The starting design was a 123-residue nanobody set against a helix, loop and strand of its target, ribosomal protein L7Ae/L30e/S12e/Gadd45. All structures and outcomes here were computed from models of the interface, not measured.

Target sequence: MIKEDKIISMLGLAQKAGKIVSGELSVEKAVKSGNAKLLIIATDCSESTKKGYRDMAAYYNVEIYETFSKDQLGHCIGKVYRAALALTDSGFSNTVKKLLSS

Starting nanobody: QVQLQESGGGLVQAGGSLRLSCAASERTSSFFGMGWFRQAPGREREFLAQIVWRDGYAYYAESVKDRTTISRDNAKNTVYLEMNNLNADDTGIYFCAARLPGEPRPVGEYDYWGQGTQVTVSS

Computed backbone of the complex, before any changes:
Amino acid sequence: MIKEDKIISMLGLAQKAGKIVSGELSVEKAVKSGNAKLLIIATDCSESTKKGYRDMAAYYNVEIYETFSKDQLGHCIGKVYRAALALTDSGFSNTVKKLLSS
Amino acid sequence: QVQLQESGGGLVQAGGSLRLSCAASERTSSFFGMGWFRQAPGREREFLAQIVWRDGYAYYAESVKDRTTISRDNAKNTVYLEMNNLNADDTGIYFCAARLPGEPRPVGEYDYWGQGTQVTVSS
């Protein structure tokens, strides 16, 4: 299984476990409350959207990766397009981070 | 323990620029980010800028964003601060700081601090 497939599969598992939030308001709340352990933002978001998420992540000491399309992020969690996902579990987050940085 | 060493402080003319550097004693790739703060006499320490180390994303305090640049050199484990159009209110001790990865927390919560370098703006 290639790295990208492993990441997508792990995101699907995290969603089934109730450890992903998506949607602009939900992601913002999770980051500001300290619940978001990792952010993933889509590569095909506008620069304005990316800046908003990156500023917030930088402010709150939340690691953020720009990877996958909006279509891929939505699909992996059983949704349509998603600009961003927040993982709220340290275990899933650490596993995904290892895959992203390898 | 991580040691941070600021340099580049001193006396600067009003309207001039400051250019500070801060070298870390160990690999900065283990940091979430590095930042700059300053403290004027009798005032609380003020956040100026942060750079996220992995991707170089810069975040600035609103009060200084128009005249301030933070940058990094990965090979030298060094973060830089440039600030233009200085005035007397910019006088103070400038501190370098480093953030480790960890639980989410607000900017201003840094794990390691330098001793600071004095910047004095003559008017």
């Amino acid at each position: 299984m290639i790295k990208e497939d492993k990441i997508i599969s792990m995101l699907g598992l995290a969603q089934k476990a109730g450890k992903i939030v998506s949607g602009e308001l939900s992601v913002e709340k999770a980051v500001k409350s300290g619940n978001a352990k990792l952010l993933i933002i889509a590569t095909d978001c506008s620069e304005s959207t990316k800046k908003g998420y990156r500023d917030m992540a930088a402010y709150y000491n939340v690691e953020i990766y720009e990877t996958f399309s909006k279509d891929q992020l939505g699909h992996c969690i059983g949704k349509v397009y998603r600009a961003a996902l927040a993982l709220t579990d340290s275990g899933f987050s650490n596993t995904v981070k290892k895959l992203l940085s390898s | 323990q991580v040691q941070l060493q600021e340099s580049g402080g001193g006396l600067v003319q009003a309207g001039g620029s400051l250019r500070l550097s801060c070298a870390a004693s160990e690999r900065t790739s283990s940091f979430f980010g590095m930042g700059w703060f300053r403290q004027a006499p009798g005032r609380e320490r003020e956040f100026l800028a942060q750079i996220v180390w992995r991707d170089g994303y810069a975040y600035y305090a609103e009060s200084v964003k128009d005249r301030t640049t933070i940058s990094r050199d990965n090979a030298k484990n060094t973060v830089y601060l440039e600030m233009n159009n200085l005035n007397a209110d910019d006088t103070g001790i400038y501190f370098c700081a480093a953030r480790l990865p960890g639980e989410p927390r607000p900017v201003g919560e840094y794990d390691y601090w330098g001793q600071g370098t004095q910047v004095t703006v003559s008017s």

Numbering runs sequentially along each chain. The binder's CDR2 lay along the target helix carrying Arg54, Asp55, Ala58 and Tyr59, and reached the strand at Ile64 and Tyr65. Binder Phe32, in CDR1, covered target Ala58 and the loop from Asn61 to Glu63. CDR3 followed the end of the helix and extended to target Gly34 and Lys37.

## Trial 1: position 105

Binder Arg105, in CDR3, was changed to Thr. Its backbone had formed a hydrogen bond with that of target Tyr60. With this substitution, binding was predicted to be far poorer, and the starting design remained the running best. The variant could not be placed reliably on the target. Threonine branches close to the main chain, which may have disfavored the loop shape needed for that bond.

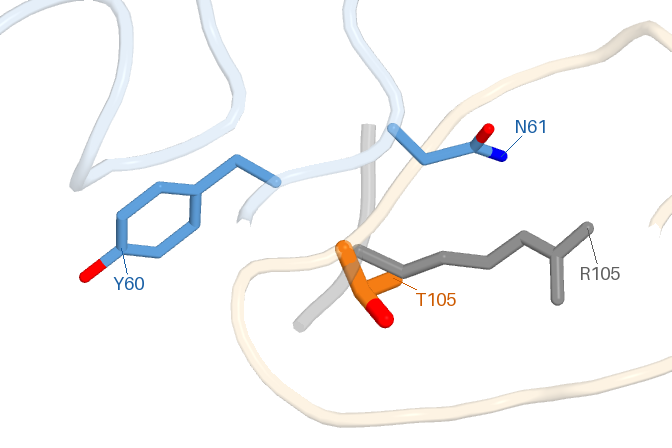
Arg105 to Thr overlaid on the earlier pose near target Tyr60 and Asn61, with the old side chain gray, the new one orange and target residues blue. Throughout, dashed lines are the polar contacts of just the one model drawn; some don't hold up in repeat predictions, and the text doesn't count them.

## Trial 2: positions 99 and 102

This trial combined Arg99 to Gln with Gly102 to Ala in CDR3. Arg99 had hydrogen-bonded to the backbone of target Ala58 and rested against Asn61, which binder Gly102 only grazed. The variant was predicted to bind far less tightly than the running best and was dropped. No dependable pose emerged. Glutamine may have lacked arginine's reach, or alanine may have strained a turn that needed glycine.

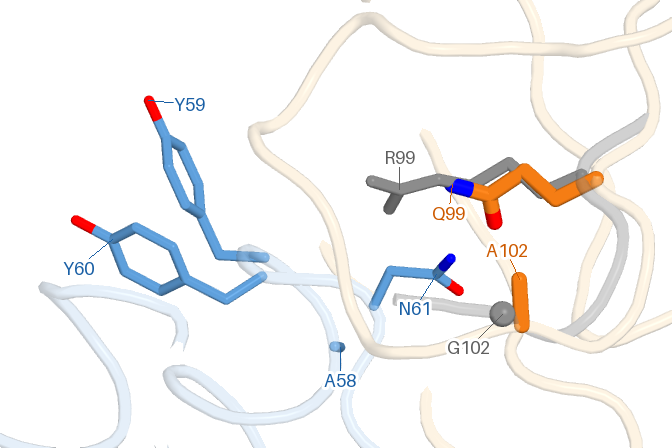
Arg99 to Gln and Gly102 to Ala overlaid on the earlier pose, beside target Ala58 through Asn61.

## Trial 3: positions 104 and 106

The substitutions were Pro104 to Ile and Pro106 to Tyr in CDR3. The first proline had nestled against target Gly34, Lys37 and Val62, while the second brushed target Tyr59 and Tyr60. Swapping both gave a much weaker predicted binder, which was discarded. Its position on the target was uncertain. Replacing two rigid rings with larger side chains plausibly disturbed the loop, though either change could have been responsible.

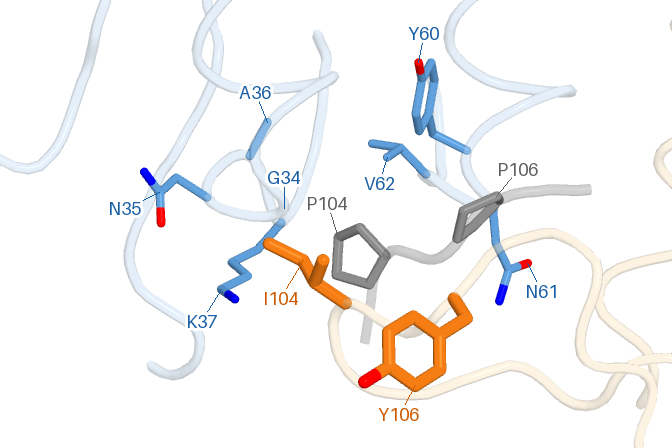
Pro104 to Ile and Pro106 to Tyr overlaid on the earlier pose, near target Gly34, Lys37, Tyr60 and Val62.

## Trial 4: position 107

Binder Val107, which had leaned on target Tyr59 and shared a backbone hydrogen bond with it, became Pro. The prediction: about the same binding, so the starting design stayed. Proline kept the packing but, having no amide hydrogen, lost the bond. Its rigidity may have made up the difference.

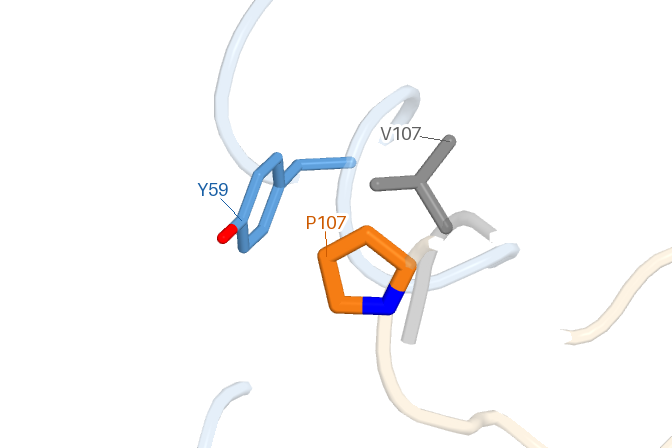
Val107 to Pro beside target Tyr59.

## Trial 5: positions 104, 105 and 107

Pro104 to Ala, Arg105 to Lys and Val107 to Pro were made together. The old residues had respectively covered target Gly34, Lys37 and Val62, bonded to the backbone of target Tyr60, and held target Tyr59 through packing and a backbone bond. On this binder, the combination was predicted to tighten binding, and it became the running best.

Binder Pro107 now touched both target Tyr59 and Tyr60. Binder Ala104 and Lys105 made no lasting contact, however, and Glu103 lost its salt bridge to target Lys37. These mostly diminished contacts did not explain the gain, and the trial isolated none of the substitutions.

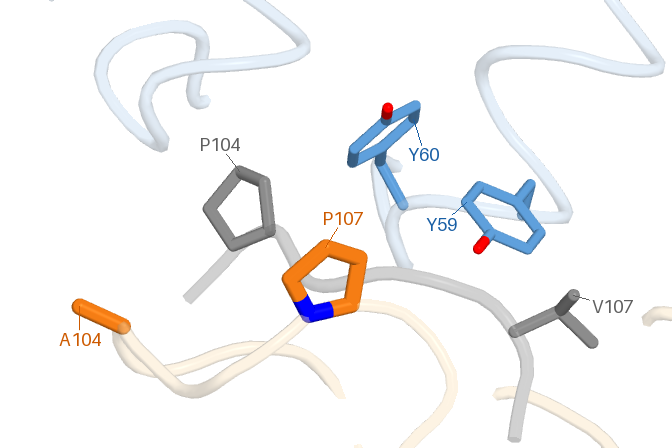
Pro104 to Ala and Val107 to Pro near target Tyr59 and Tyr60, with the old binder overlaid on the new pose.

## Trial 6: positions 53 and 104

Trp53 to Ile in CDR2 was paired with Ala104 to Pro in CDR3. Neither outgoing residue had touched the target consistently. The variant was expected to bind more tightly than the running best, and both substitutions were carried forward.

Ile53 likewise made no steady contact, while Pro104 again met target Gly34, Lys37 and Val62. Binder Glu103 regained its salt bridge to target Lys37 and bonded through its backbone to target Asn61, and binder Lys105 made a backbone bond with target Tyr60. This suggested that proline organized the loop, although Ile53 may also have contributed.

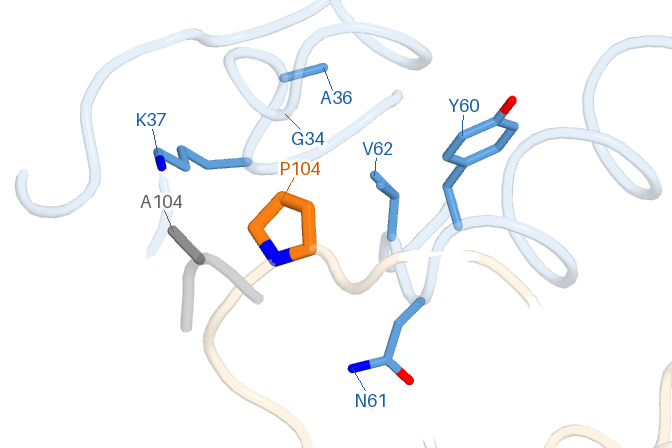
Ala104 to Pro near target Gly34, Lys37 and Val62, with the old binder overlaid on the new pose.

## Trial 7: position 59

Binder Tyr59, in CDR2, was changed to Asn. Its ring had lain against Asp55 and Tyr59 on the target helix. With this substitution, binding was predicted to be better, making it the running best. Asparagine kept contact with target Tyr59 and added a hydrogen bond to target Asp55. A small amide probably suited that carboxylate better than an aromatic ring did.

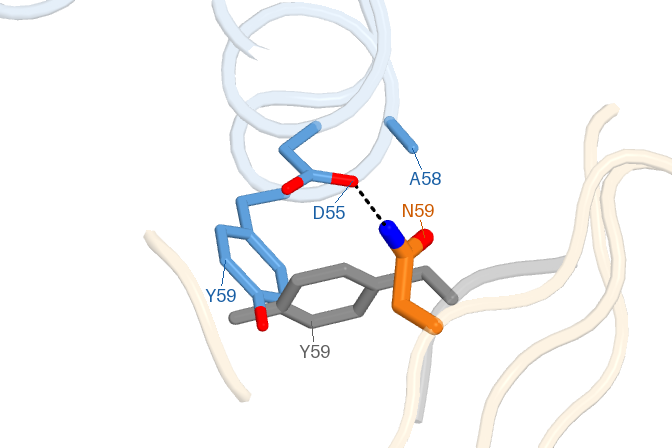
Binder Tyr59 to Asn beside target Asp55, Ala58 and Tyr59.

## Trial 8: position 105

Lys105 to Arg restored the binder's original residue. Lysine had touched target Asn61 and shared a backbone bond with target Tyr60. Swapping arginine back in gave a far weaker predicted binder, so lysine stayed.

The backbone bond survived, but binder Glu103 lost its bond to target Asn61, and binder Asn59 came off target Tyr59. Since the charge was unchanged, arginine's bulkier end may have fitted less well beside target Asn61.

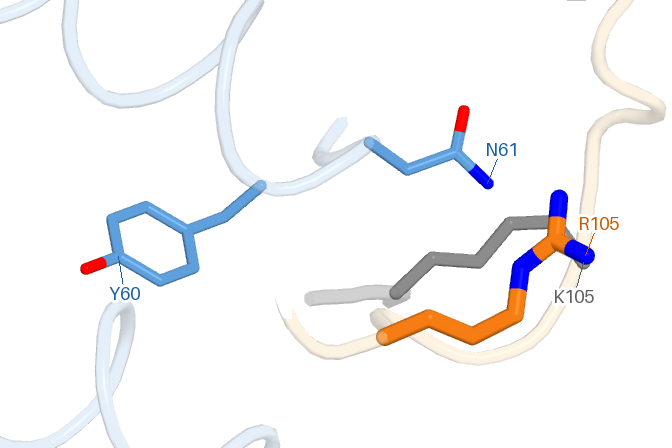
Lys105 to Arg beside target Tyr60 and Asn61.

## Trial 9: positions 105 and 107

Lys105 to Arg was combined with Pro107 to Ile. The lysine had engaged target Tyr60 and Asn61, and the proline had rested on target Tyr59 and Tyr60. The computed result: a far worse binder, which was not kept.

Arg105 retained its backbone bond, and Ile107 both touched target Tyr59 and bonded to its backbone. Packing on target Tyr60 disappeared, along with the same binder Asn59 and Glu103 contacts as in trial 8. The extra hydrogen bond apparently could not offset a poorer fit.

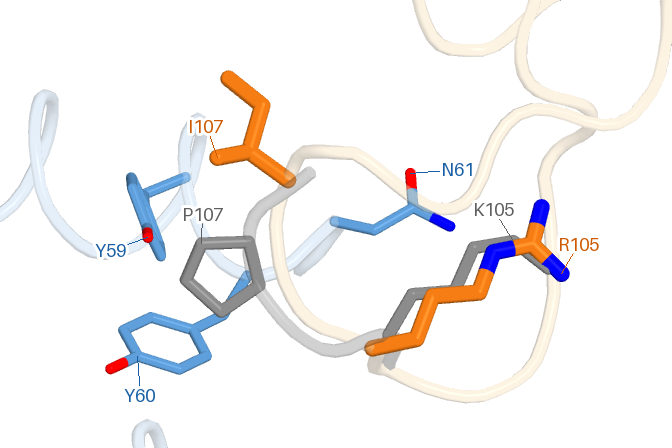
Lys105 to Arg and Pro107 to Ile beside target Tyr59, Tyr60 and Asn61.

## Trial 10: positions 32 and 99

The binder received Phe32 to Tyr and Arg99 to Ser. Phenylalanine had covered target Ala58 and Asn61 through Glu63, while arginine had bonded to the backbones of target Ala58 and Tyr59 and touched Asn61. For this pair, modelled binding was much looser, and the running best stood.

Tyr32 left target Ala58 and bonded to the backbone of target Val62, and Ser99 bonded to target Asn61. Binder Gln50 lost its bond to target Ala58, and binder Asn59 lost both its contacts. The new bonds to the loop seemed a poor exchange for the grip on the helix.

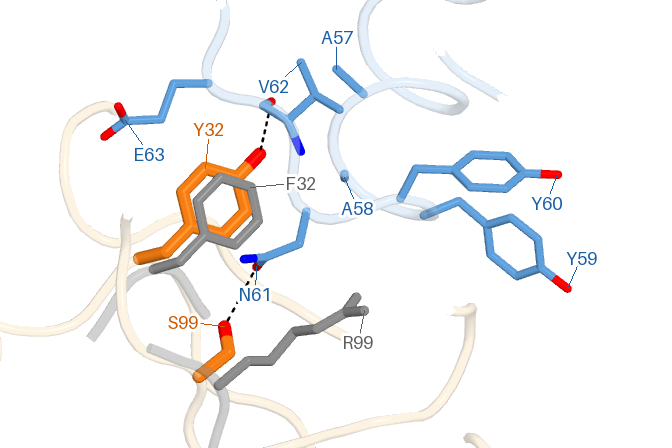
Phe32 to Tyr and Arg99 to Ser beside target Ala57 through Glu63.

## Trial 11: positions 32 and 107

The substitutions were Phe32 to Gly and Pro107 to Gly. The old side chains had covered target Ala58 and the adjoining loop, and target Tyr59 and Tyr60, respectively. With both made, predicted binding was far poorer, and neither was retained. No reliable arrangement was found. Glycine removes packing surface and adds flexibility, which could have mattered at either site.

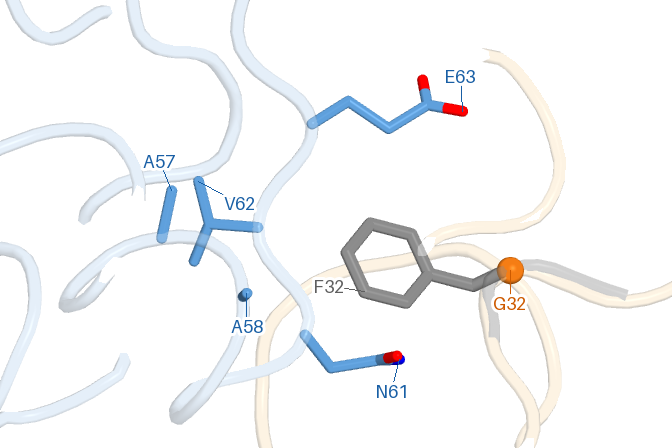
Phe32 to Gly overlaid on the earlier pose, near target Ala58 and Asn61 through Glu63.

## Trial 12: positions 32, 104 and 106

This trial joined Phe32 to Asn, Pro104 to Leu and Pro106 to Ala. The old residues had respectively covered target Ala58 and Asn61 through Glu63, met target Gly34, Lys37 and Val62, and skimmed target Tyr59. The variant was expected to bind far less tightly than the running best and was set aside. Its pose was unresolved. Lost aromatic packing and a looser CDR3 were both plausible causes.

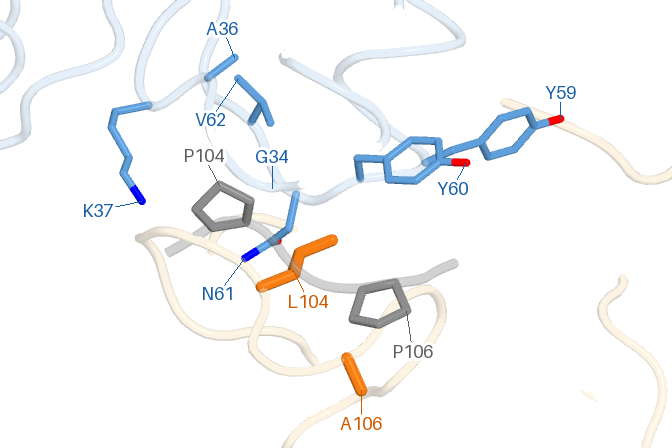
Pro104 to Leu and Pro106 to Ala overlaid on the earlier pose, near target Gly34, Lys37, Tyr59 and Val62.

## Trial 13: position 107

Pro107 to Ile was made alone, replacing the binder ring that lay against target Tyr59 and Tyr60. The swap left a much weaker predicted binder, so proline stayed.

Isoleucine touched target Tyr59 and gained a backbone bond to it, but missed Tyr60. Binder Asn59 again lost its packing, and Glu103 its backbone bond. Proline probably supported this version of the interface, though its tie with valine in trial 4 suggested that its value depended on the surrounding sequence.

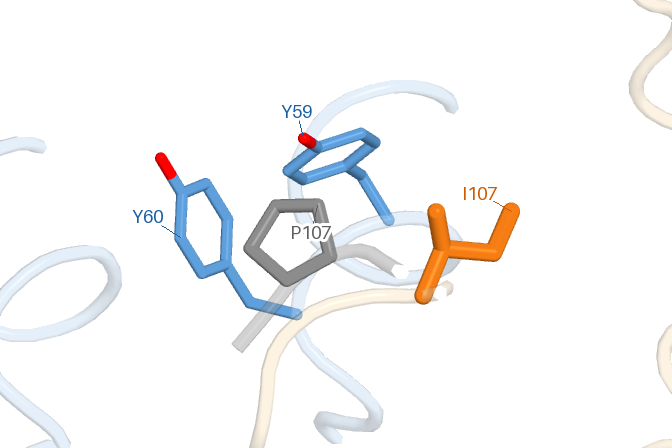
Pro107 to Ile beside target Tyr59 and Tyr60.

## Trial 14: position 59

Binder Asn59, which had bonded to target Asp55 and touched target Tyr59, became Phe. The prediction: a worse binder, leaving asparagine in place. Phenylalanine lay against both target residues but offered no hydrogen bond. As in trial 7, the acidic site seemed to prefer a compact donor to a ring.

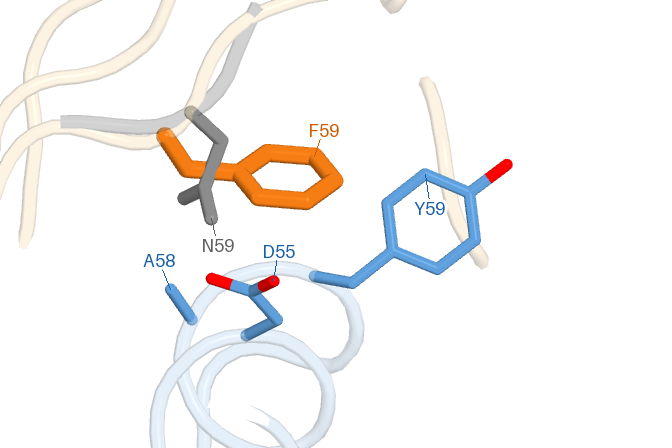
Asn59 to Phe beside target Asp55, Ala58 and Tyr59.

## Trial 15: position 32

Phe32 to Tyr added a hydroxyl to the binder ring covering target Ala58 and Asn61 through Glu63. On this binder, the change was predicted to loosen binding, and it was not adopted.

The pose shifted, with Tyr32 touching target Glu63 and bonding to the backbone of target Ile64. Binder Asn59 and Gly102 found new contacts, but binder Gln50, Arg54 and Tyr57 lost their hydrogen bonds to target Ala58, Ile64 and Asp55, respectively. Accommodating the hydroxyl may have pulled CDR2 out of place.

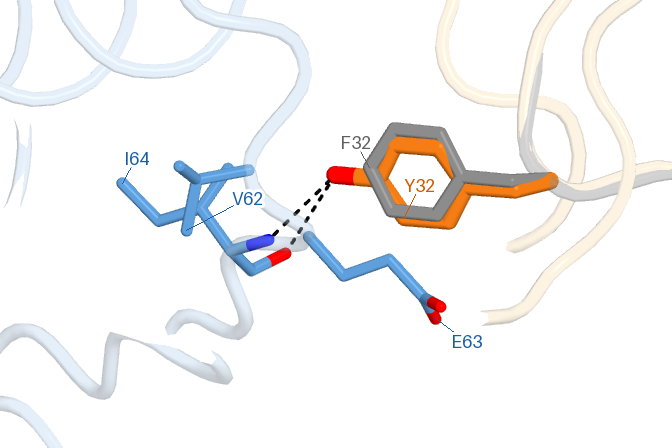
Phe32 to Tyr near target Val62, Glu63 and Ile64, with the old binder overlaid on the new pose.

## Trial 16: position 107

Binder Pro107, the partner of target Tyr59 and Tyr60, was changed to Asn. With this substitution, binding was expected to be far poorer, and the running best held. The variant had no trustworthy pose. A flexible, polar residue probably supplied neither proline's restraint nor its nonpolar surface.

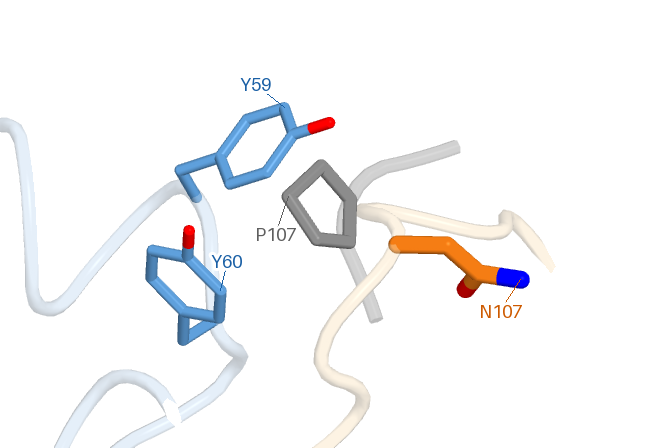
Pro107 to Asn beside target Tyr59 and Tyr60.

## Trial 17: position 57

Tyr57 to Lys altered a CDR2 residue that had lain against target Arg54 and Asp55 and hydrogen-bonded to the latter. Taken alone, it was predicted to make binding much weaker, and it was dropped. The binder could not be positioned with confidence. Lysine lacked the flat ring, and its charge may have been repelled by target Arg54.

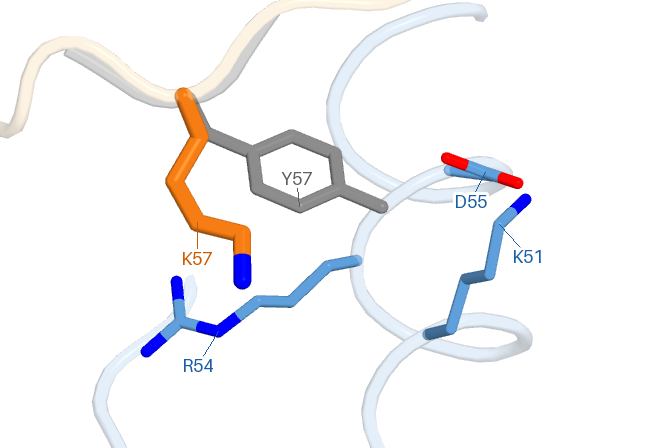
Tyr57 to Lys overlaid on the earlier pose, near target Lys51, Arg54 and Asp55.

## Trial 18: positions 54, 59 and 100

The binder received Arg54 to Ile, Asn59 to Ser and Leu100 to Ile. Arginine had bonded to the backbone of target Ile64 and leaned on Tyr65, asparagine had engaged target Asp55 and Tyr59, and leucine's backbone had bonded to target Asn61. Swapping all three produced a far weaker predicted binder, which was rejected. No clear pose emerged. Hydrogen bonds may have suffered at any of the three sites.

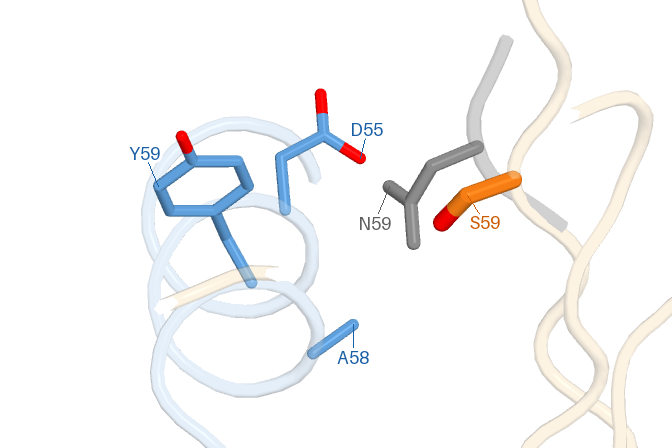
Asn59 to Ser beside target Asp55, Ala58 and Tyr59.

## The resulting design

The overall best came from trial 7 and differed from the start by Trp53 to Ile, Tyr59 to Asn, Arg105 to Lys and Val107 to Pro. It was predicted to bind far better than the starting design, with moderate confidence in the modelled interface.

Final nanobody: QVQLQESGGGLVQAGGSLRLSCAASERTSSFFGMGWFRQAPGREREFLAQIVIRDGYANYAESVKDRTTISRDNAKNTVYLEMNNLNADDTGIYFCAARLPGEPKPPGEYDYWGQGTQVTVSS

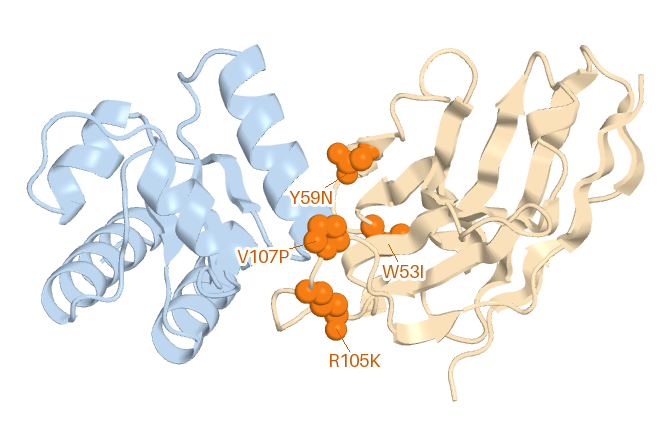
The final complex, with the target pale blue, the binder pale orange and side chains that differ from the start as orange spheres.

## What the predictions favored

Along the target helix, the predictions favored a compact hydrogen-bond donor, Asn, at binder position 59, and Tyr over Lys at 57, both facing target Asp55. Binder position 32 did best with phenylalanine's plain aromatic ring. The long arginines at binder positions 54 and 99 reached the target backbone and appeared worth keeping, though they were only replaced alongside other residues.

In CDR3, the favored arrangement placed Pro104 against target Gly34, Lys37 and Val62, Lys105 beside target Tyr60 and Asn61, and Pro107 on target Tyr59 and Tyr60. The evidence for Pro104 came only from combined substitutions. Binder changes to avoid were aromatic rings at 59, a hydroxyl at 32, Arg or Thr at 105, and Ile or Asn at 107. An added hydrogen bond did not improve predicted binding when it came at the cost of contacts along the target helix.